Substitutions in a minibinder against a sugar ABC transporter substrate-binding protein

Target, from Pseudomonadota: MNGICKQWSTRIAAVGLALVMAGCSSNSYPPLESSIAKQPLTTDPDQYDYRVGPGDSLNIFVWRNPEVSQGVTVRPDGKITTPLVEDIPVSGLTSTEIARKIEEQLSVYIKEPIVTVLVGGFVGPYSEQVRIIGEASEPQALAYREDMTLLDVMISVGGLTEFADGNGASVVRIVDGEQKQYGIRIKDLIQGGDISANVNLLPGDIVIIPESWF

Starting binder, 94 residues: SEEERRENRLELQRLLLEAFQLFQKLEDGEDAAIEEFIDKARGFDFESEEEIEEFLAKMFFMLNKAKNLSPENEERLEELMDEVIERLRRFRRQ

The predicted pose of the binder on its target:
Amino acid sequence: MNGICKQWSTRIAAVGLALVMAGCSSNSYPPLESSIAKQPLTTDPDQYDYRVGPGDSLNIFVWRNPEVSQGVTVRPDGKITTPLVEDIPVSGLTSTEIARKIEEQLSVYIKEPIVTVLVGGFVGPYSEQVRIIGEASEPQALAYREDMTLLDVMISVGGLTEFADGNGASVVRIVDGEQKQYGIRIKDLIQGGDISANVNLLPGDIVIIPESWF
Amino acid sequence: SEEERRENRLELQRLLLEAFQLFQKLEDGEDAAIEEFIDKARGFDFESEEEIEEFLAKMFFMLNKAKNLSPENEERLEELMDEVIERLRRFRRQ
């Protein structure tokens, strides 16, 4: 009886401490809810993905075929051209739909090609992107994708600089026409392996990574 | 179920977090964790074509951006990628 009670008390205290530490980050902003807790997007179904338009830059990766992997710009008529495949209509498509289209066209030349398409140099409205500023290794604007998380952002920007205050970082978000700012714990996520620090992002979010004072 | 889908997505996010941490460590010259990661990825139960595509896209990106990856470690990871690609091809043929 006493040993079982002590074990439960210790486990409850440890869980409680972990939750308090997560809620007591060094950040002065209210924390974003963890992606572990299921949370629907505030205004949109989980079907929203960025769709490319004229002027967008695309990075095309073809596995084991670097000679056909390249960056392209979507033309004013909404098409792209590659050395092997010309005049592919891509305007209004997601990066996944474009990848499937390129795979189909390349199948004439390459057995079962695997293509990944990433949206790069971004000319679309801010409401369709996530922007990263501050002490990321490669700060940039990213096309929003359904279920995009902080981990996805960190992968895309290559993590933090040595000067970053990763647990003092924040997300600026428009909620009901008002700008809100929420704390995030990037260092706990990517260095500490704390998956509870992973959060969902929304279209239009700005991730701000301040410089550490020390 | 919806809870099953959420749990599967969480497990994929854990695997991708481990991948990101692995690439950060490999740039520092450590390779003790690479076989452990490879074994975990080989044993991962991808439940859909979309899960495999997500894993591949993010691994592709991390592998392409790696600057200090030894030729031996690069080959090990590329072999893993080939194995996972074959799993994707089998999914597509079904």

All structures and changes in binding described here are computed predictions, not measurements.

1. Q: F20S replaces the binder's Phe20, which rests on target Met154, Ile155, Gly158 and Ile190. Should I prioritize it over the baseline, the best design so far? A: No, predicted binding falls sharply, and the starting binder stays. The variant cannot be placed reliably on the target. Small, polar serine probably leaves this hydrophobic patch unfilled.

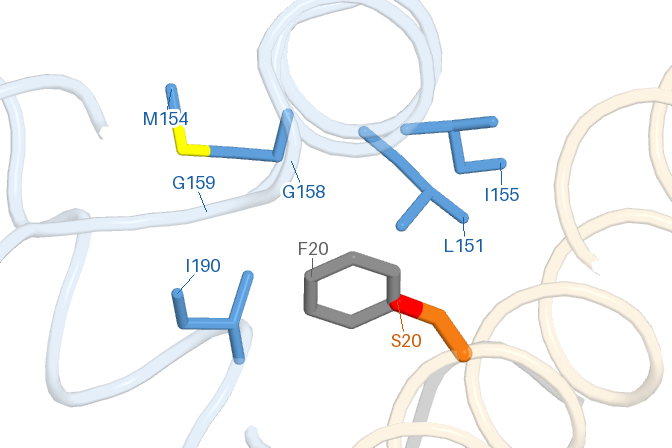
F20S laid onto the baseline's pose near target Met154, Ile155 and Ile190, with the old side chain gray, the new one orange and target residues blue. Only one of the repeated predictions is pictured each time, with dashes for its possible hydrogen bonds; only those that persist from model to model count as bonds in the text.

2. Q: Binder Arg14 touches target Ile195, and binder Gln21 hydrogen-bonds to the backbone of target Ile190. Following R14Y+Q21V, how does binding compare with the baseline? A: It is predicted to be worse, so neither substitution is kept. Tyr14 still touches Ile195, but Val21 only grazes Ile190. Valine's side chain cannot hydrogen-bond, a plausible cost, though the pair is not separated.

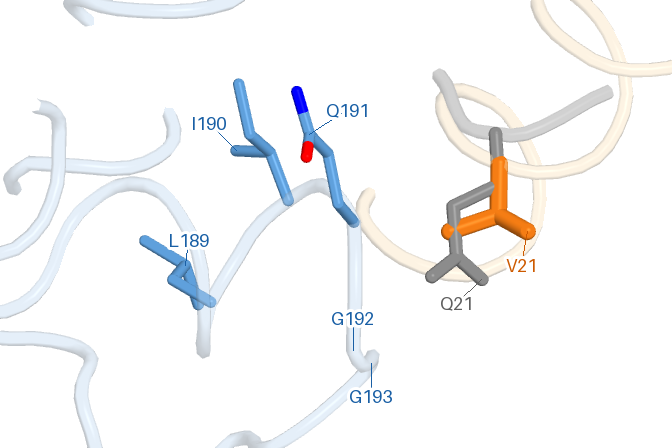
Q21V beside target Leu189, Ile190 and Gln191.

3. Q: Binder Arg9 lies against target Asp147 and hydrogen-bonds to its backbone, while binder Phe20 covers the patch around target Ile155. Is R9K+F20N better, worse or a tie? A: Far worse, by prediction, and it is dropped. No dependable bound structure emerges. Lysine keeps the positive charge, so polar asparagine on the hydrophobic patch is the likelier cause, echoing F20S.

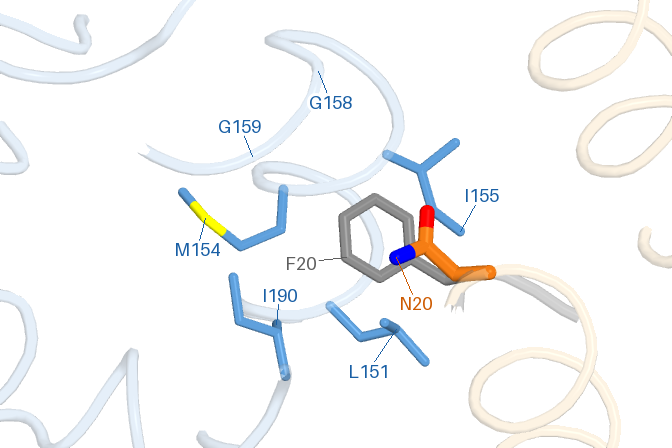
F20N laid onto the baseline's pose near target Met154, Ile155 and Ile190.

4. Q: Binder Glu54 sits close to target Asp152, another negative charge. If we swap in E54H, does the binder hold on any differently? A: Yes, it is predicted to hold on better and becomes the baseline. His54 hydrogen-bonds to Asp152. Trading repulsion for a hydrogen bond apparently outweighs losses elsewhere, including the salt bridge from binder Lys58 to the same aspartate.

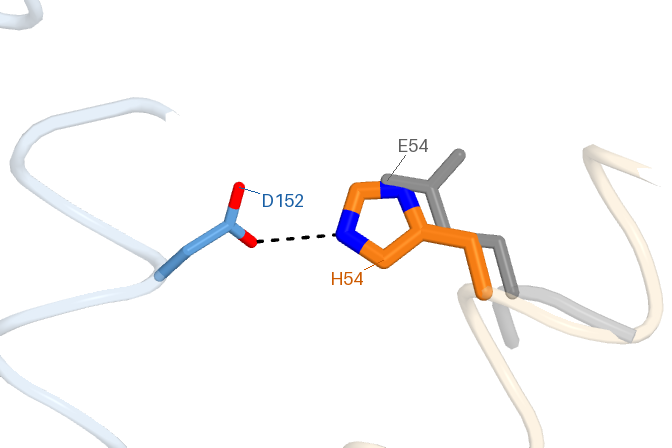
E54H beside target Asp152.

5. Q: Binder Glu53 forms a salt bridge with target Arg100, and binder His54 bonds to target Asp152. Is E53R+H54F a stronger binder than the baseline, or a weaker one? A: A weaker one in the prediction, so it is set aside. Arg53 reaches target Glu103 but brings positive charge next to Arg100. Phe54 touches Asp152 without a hydrogen bond. Either mismatch could be responsible.

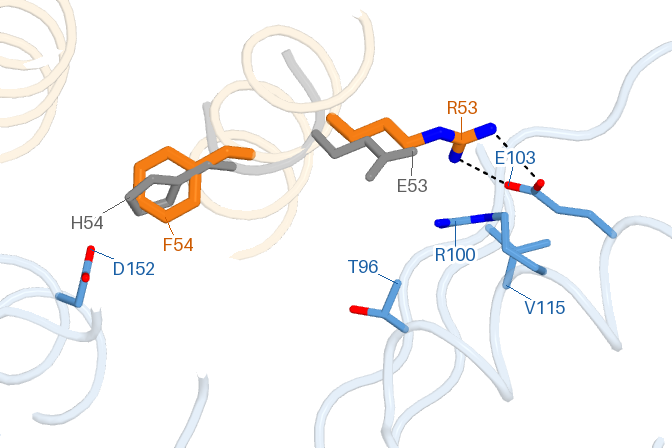
E53R+H54F with target Arg100, Glu103 and Asp152.

6. Q: Binder Phe20 contacts target Ile155, Gly158, Gly159 and Ile190, while binder Arg92 pairs with target Glu103, close to the like-charged Arg100. Does F20M+R92V deserve priority? A: No, predicted binding falls, and the baseline stands. Met20 touches Met154, Ile155 and Ile190 but misses the glycines, and Val92 makes no lasting contact. Methionine seems to suit the patch better than polar residues do, but its cost cannot be separated from the lost salt bridge.

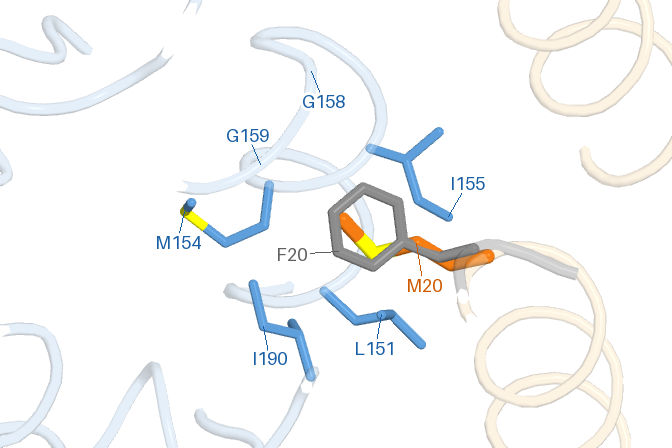
F20M among target Met154, Ile155, Gly158, Gly159 and Ile190.

7. Q: Binder Ala57 has no consistent contact with the target. After A57E, how does binding compare with the baseline? A: It is predicted to be comparable, so Ala57 stays. Glu57 reaches target Thr116 and Leu118 and forms a salt bridge with target Arg145. The cost of pulling water away from these charges may cancel their attraction.

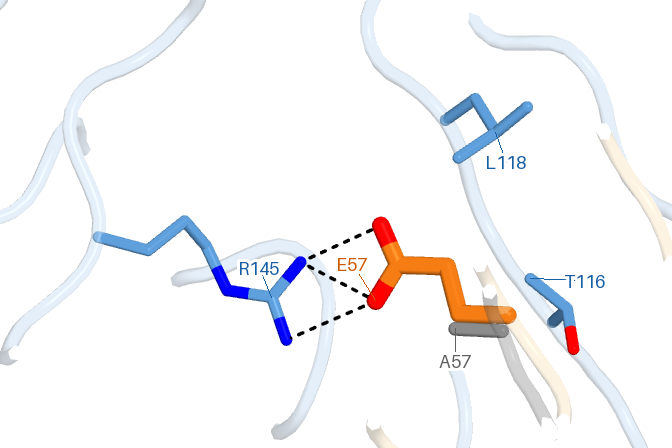
A57E with target Thr116, Leu118 and Arg145.

8. Q: Binder Gln13 hydrogen-bonds to target Asn198, and binder Phe61 lies on target Ile155 and Ser156. Which tag fits Q13D+F61I: better, worse or tie? A: Better, as computed, and both substitutions enter the baseline. Asp13 only brushes the target, while Ile61 sits against Leu118 and Ile155. Binder Arg9 also gains a backbone hydrogen bond to target Asp147 and a salt bridge with target Asp152. A branched side chain may fit those aliphatic neighbors well, but neither substitution is tested alone.

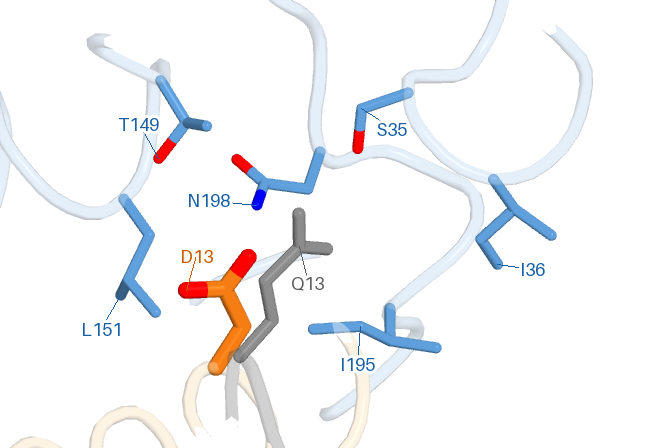
Q13D near target Thr149, Leu151, Ile195 and Asn198.

9. Q: Binder Ala57 just grazes target Thr116, and binder Asp82 forms a salt bridge with target Arg64. Does A57L+D82P change the binder's hold? A: Yes, its predicted hold weakens, and the variant is discarded. Leu57 meets Thr116 and Leu118. Pro82 touches Arg64, but the salt bridge is gone, as is the one from binder Glu78. Losing these charge pairs and putting proline in a helix are the likely costs.

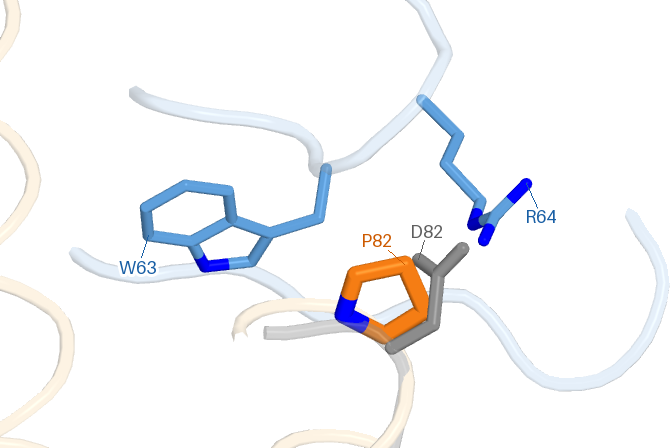
D82P beside target Trp63 and Arg64.

10. Q: Binder Ala57 skims target Thr116, binder Phe60 leans on target Trp63, and binder Asn64 has no regular partner. Is A57E+F60M+N64H stronger or weaker than the baseline? A: Stronger, by prediction, and all three are carried forward. Glu57 touches Thr116 and pairs with target Arg145. Met60 spans target Phe61, Trp63 and Thr116, and His64 also contacts that phenylalanine. Since A57E alone tied on an earlier baseline, broader coverage of the aromatic patch is a plausible explanation, though the three may act together.

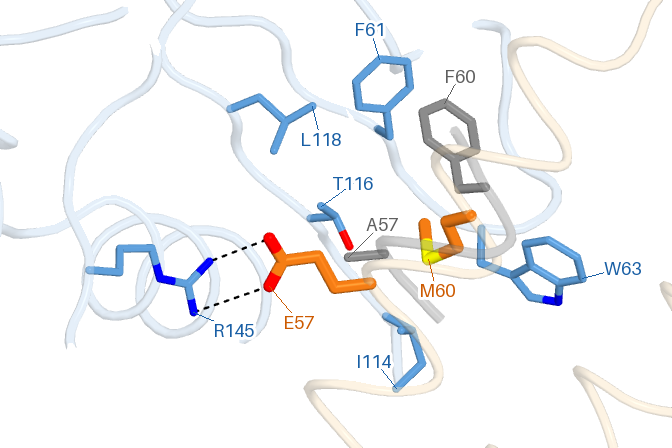
F60M and A57E with target Phe61, Trp63, Thr116 and Arg145.

11. Q: Binder Leu17 contacts target Leu151, Leu189 and Gly193. Binder Glu57 touches target Thr116 and pairs with Arg145, while binder Arg89 grips target Glu112 by a salt bridge and a backbone hydrogen bond. Should I prioritize L17F+E57D+R89Y? A: No, predicted binding drops steeply, so the baseline remains. Phe17 adds contact with Ile190, and the shorter Asp57 bonds to Thr116 but misses Arg145. Tyr89 lies along target Glu112, Pro113 and Ile114, bonding to the proline's backbone. The lost salt bridges, or crowding by Phe17, may outweigh the new contacts.

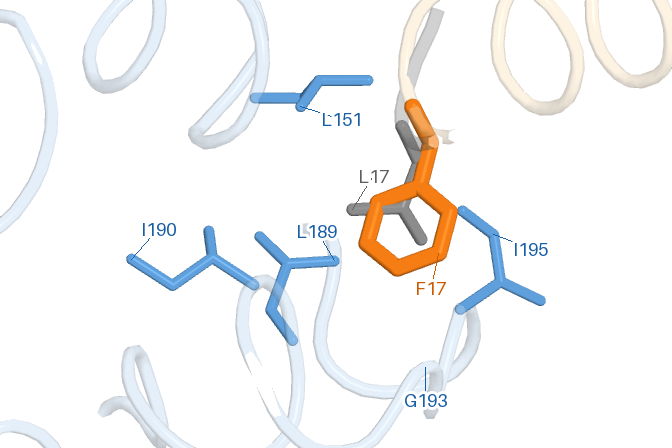
L17F among target Leu151, Leu189, Ile190 and Gly193.

12. Q: Binder Arg14 rests against target Ile195. How does R14Q compare with the baseline? A: It is predicted to bind about equally and is not adopted. Gln14 keeps the contact, and binder Leu17 now reaches Ile195 too. The charge here seems dispensable, as expected beside a nonpolar partner.

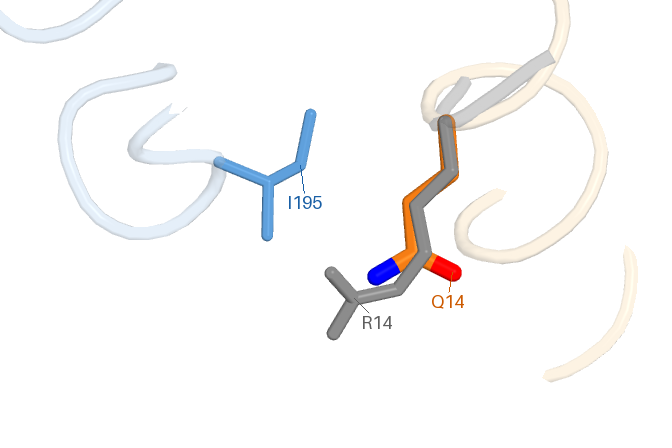
R14Q beside target Ile195.

13. Q: Binder Glu53 pairs with target Arg100, binder Arg89 pairs with target Glu112, and binder Met60 covers target Phe61, Trp63 and Thr116. Would you tag E53S+M60N+R89E better, worse or a tie? A: Worse, in the prediction, and nothing is kept. Ser53 and Glu89 scarcely reach the target, and their salt bridges are gone. Asn60 retains the aromatic contacts but loses Thr116, and neighboring binder residues lose packing too. Lost charge pairing and thinner hydrophobic cover could both contribute.

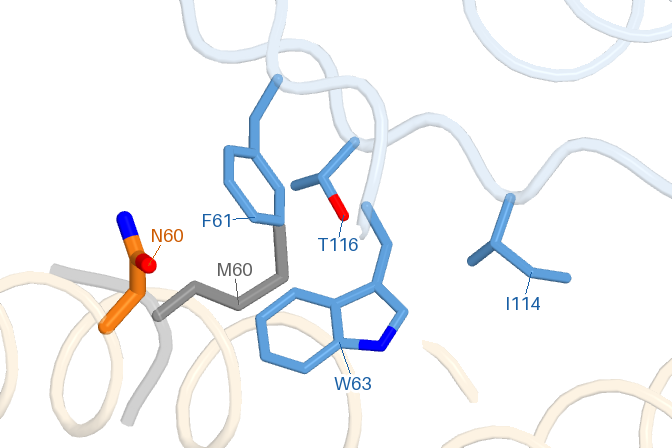
M60N with target Phe61, Trp63 and Thr116.

14. Q: Binder Lys58 lies against target Asp152 and Ile155, and binder Leu63 against target Trp63. With K58M+L63F swapped in, does the hold differ? A: Not really; predicted binding is about the same, and the baseline is unchanged. Met58 and Phe63 keep the same partners. Lys58 has no salt bridge in this baseline, so methionine can probably stand in for its carbon chain, while the ring at 63 brings no evident gain.

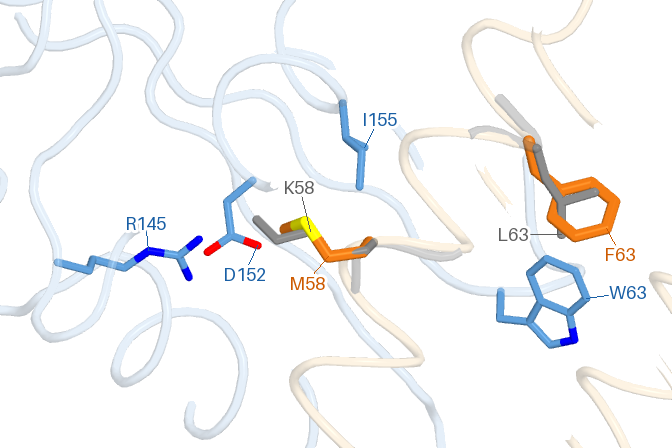
K58M+L63F with target Trp63, Asp152 and Ile155.

15. Q: Binder Gln21 hydrogen-bonds to the backbone of target Ile190, and binder Arg92 pairs with target Glu103 near Arg100. Which describes Q21F+R92N, a stronger binder or a weaker one? A: A weaker one, as modelled, so it is left behind. Phe21 makes only glancing contact with target Ile190 and Gln191, and Asn92 has no stable partner. Both polar links disappear, and either loss could matter, as in the earlier variants at these positions.

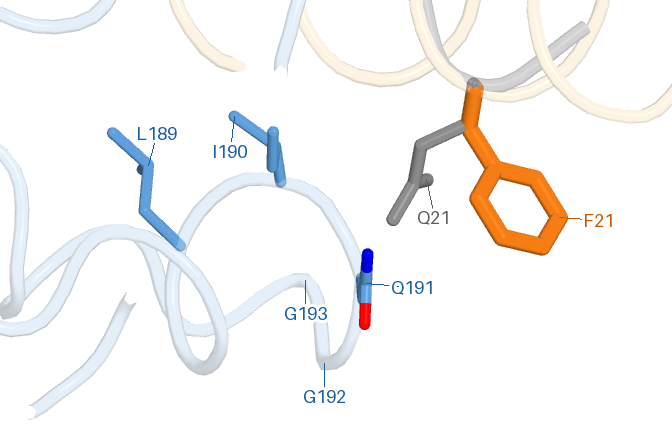
Q21F beside target Ile190 and Gln191.

The best design overall is variant 10, which carries Q13D+E54H+A57E+F60M+I61 in place of Phe61, together with N64H. It is predicted to bind far better than the starting binder, with a confidently modelled interface.

Final binder: SEEERRENRLELDRLLLEAFQLFQKLEDGEDAAIEEFIDKARGFDFESEEEIEHFLEKMMIMLHKAKNLSPENEERLEELMDEVIERLRRFRRQ

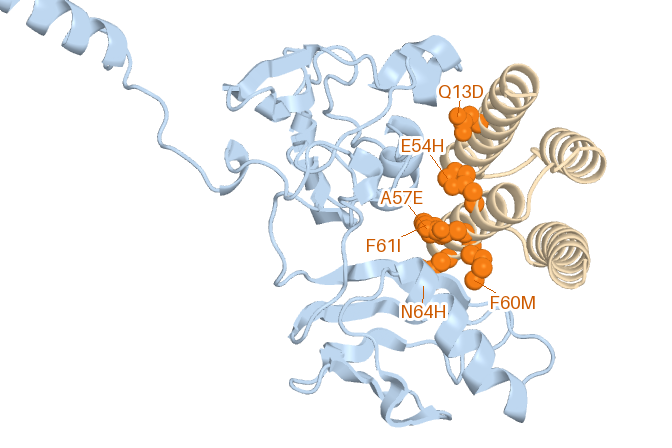
The final complex, with the target pale blue, the binder pale orange and side chains that differ from the start shown as orange spheres.

For this target, the predictions favor hydrophobic cover of two patches. On the first, binder Phe20 lies over target Met154, Ile155 and Ile190, with binder Leu17 on target Leu151 and Leu189 and binder Ile61 bridging target Leu118 and Ile155. Position 20 has the clearest need for a large nonpolar side chain. On the second, binder Met60, Leu63, Met81 and Ile85 surround target Trp63, while Met60 and His64 reach target Phe61.

Around these patches, the predictions favor matched polar partners, most clearly a hydrogen-bonding histidine at binder position 54 facing target Asp152. Evidence from combined substitutions also supports keeping binder Gln21 for the backbone of target Ile190, and the binder-to-target salt bridges from Glu53 to Arg100, Asp82 to Arg64, Arg89 to Glu112 and Arg92 to Glu103. Binder positions 14, 58 and 63 appear to tolerate the similar-sized or conservative replacements tried.

The predictions argue against small polar residues at binder position 20, an acid at 54 and, less certainly, proline at 82. An added contact or salt bridge does not by itself ensure better predicted binding.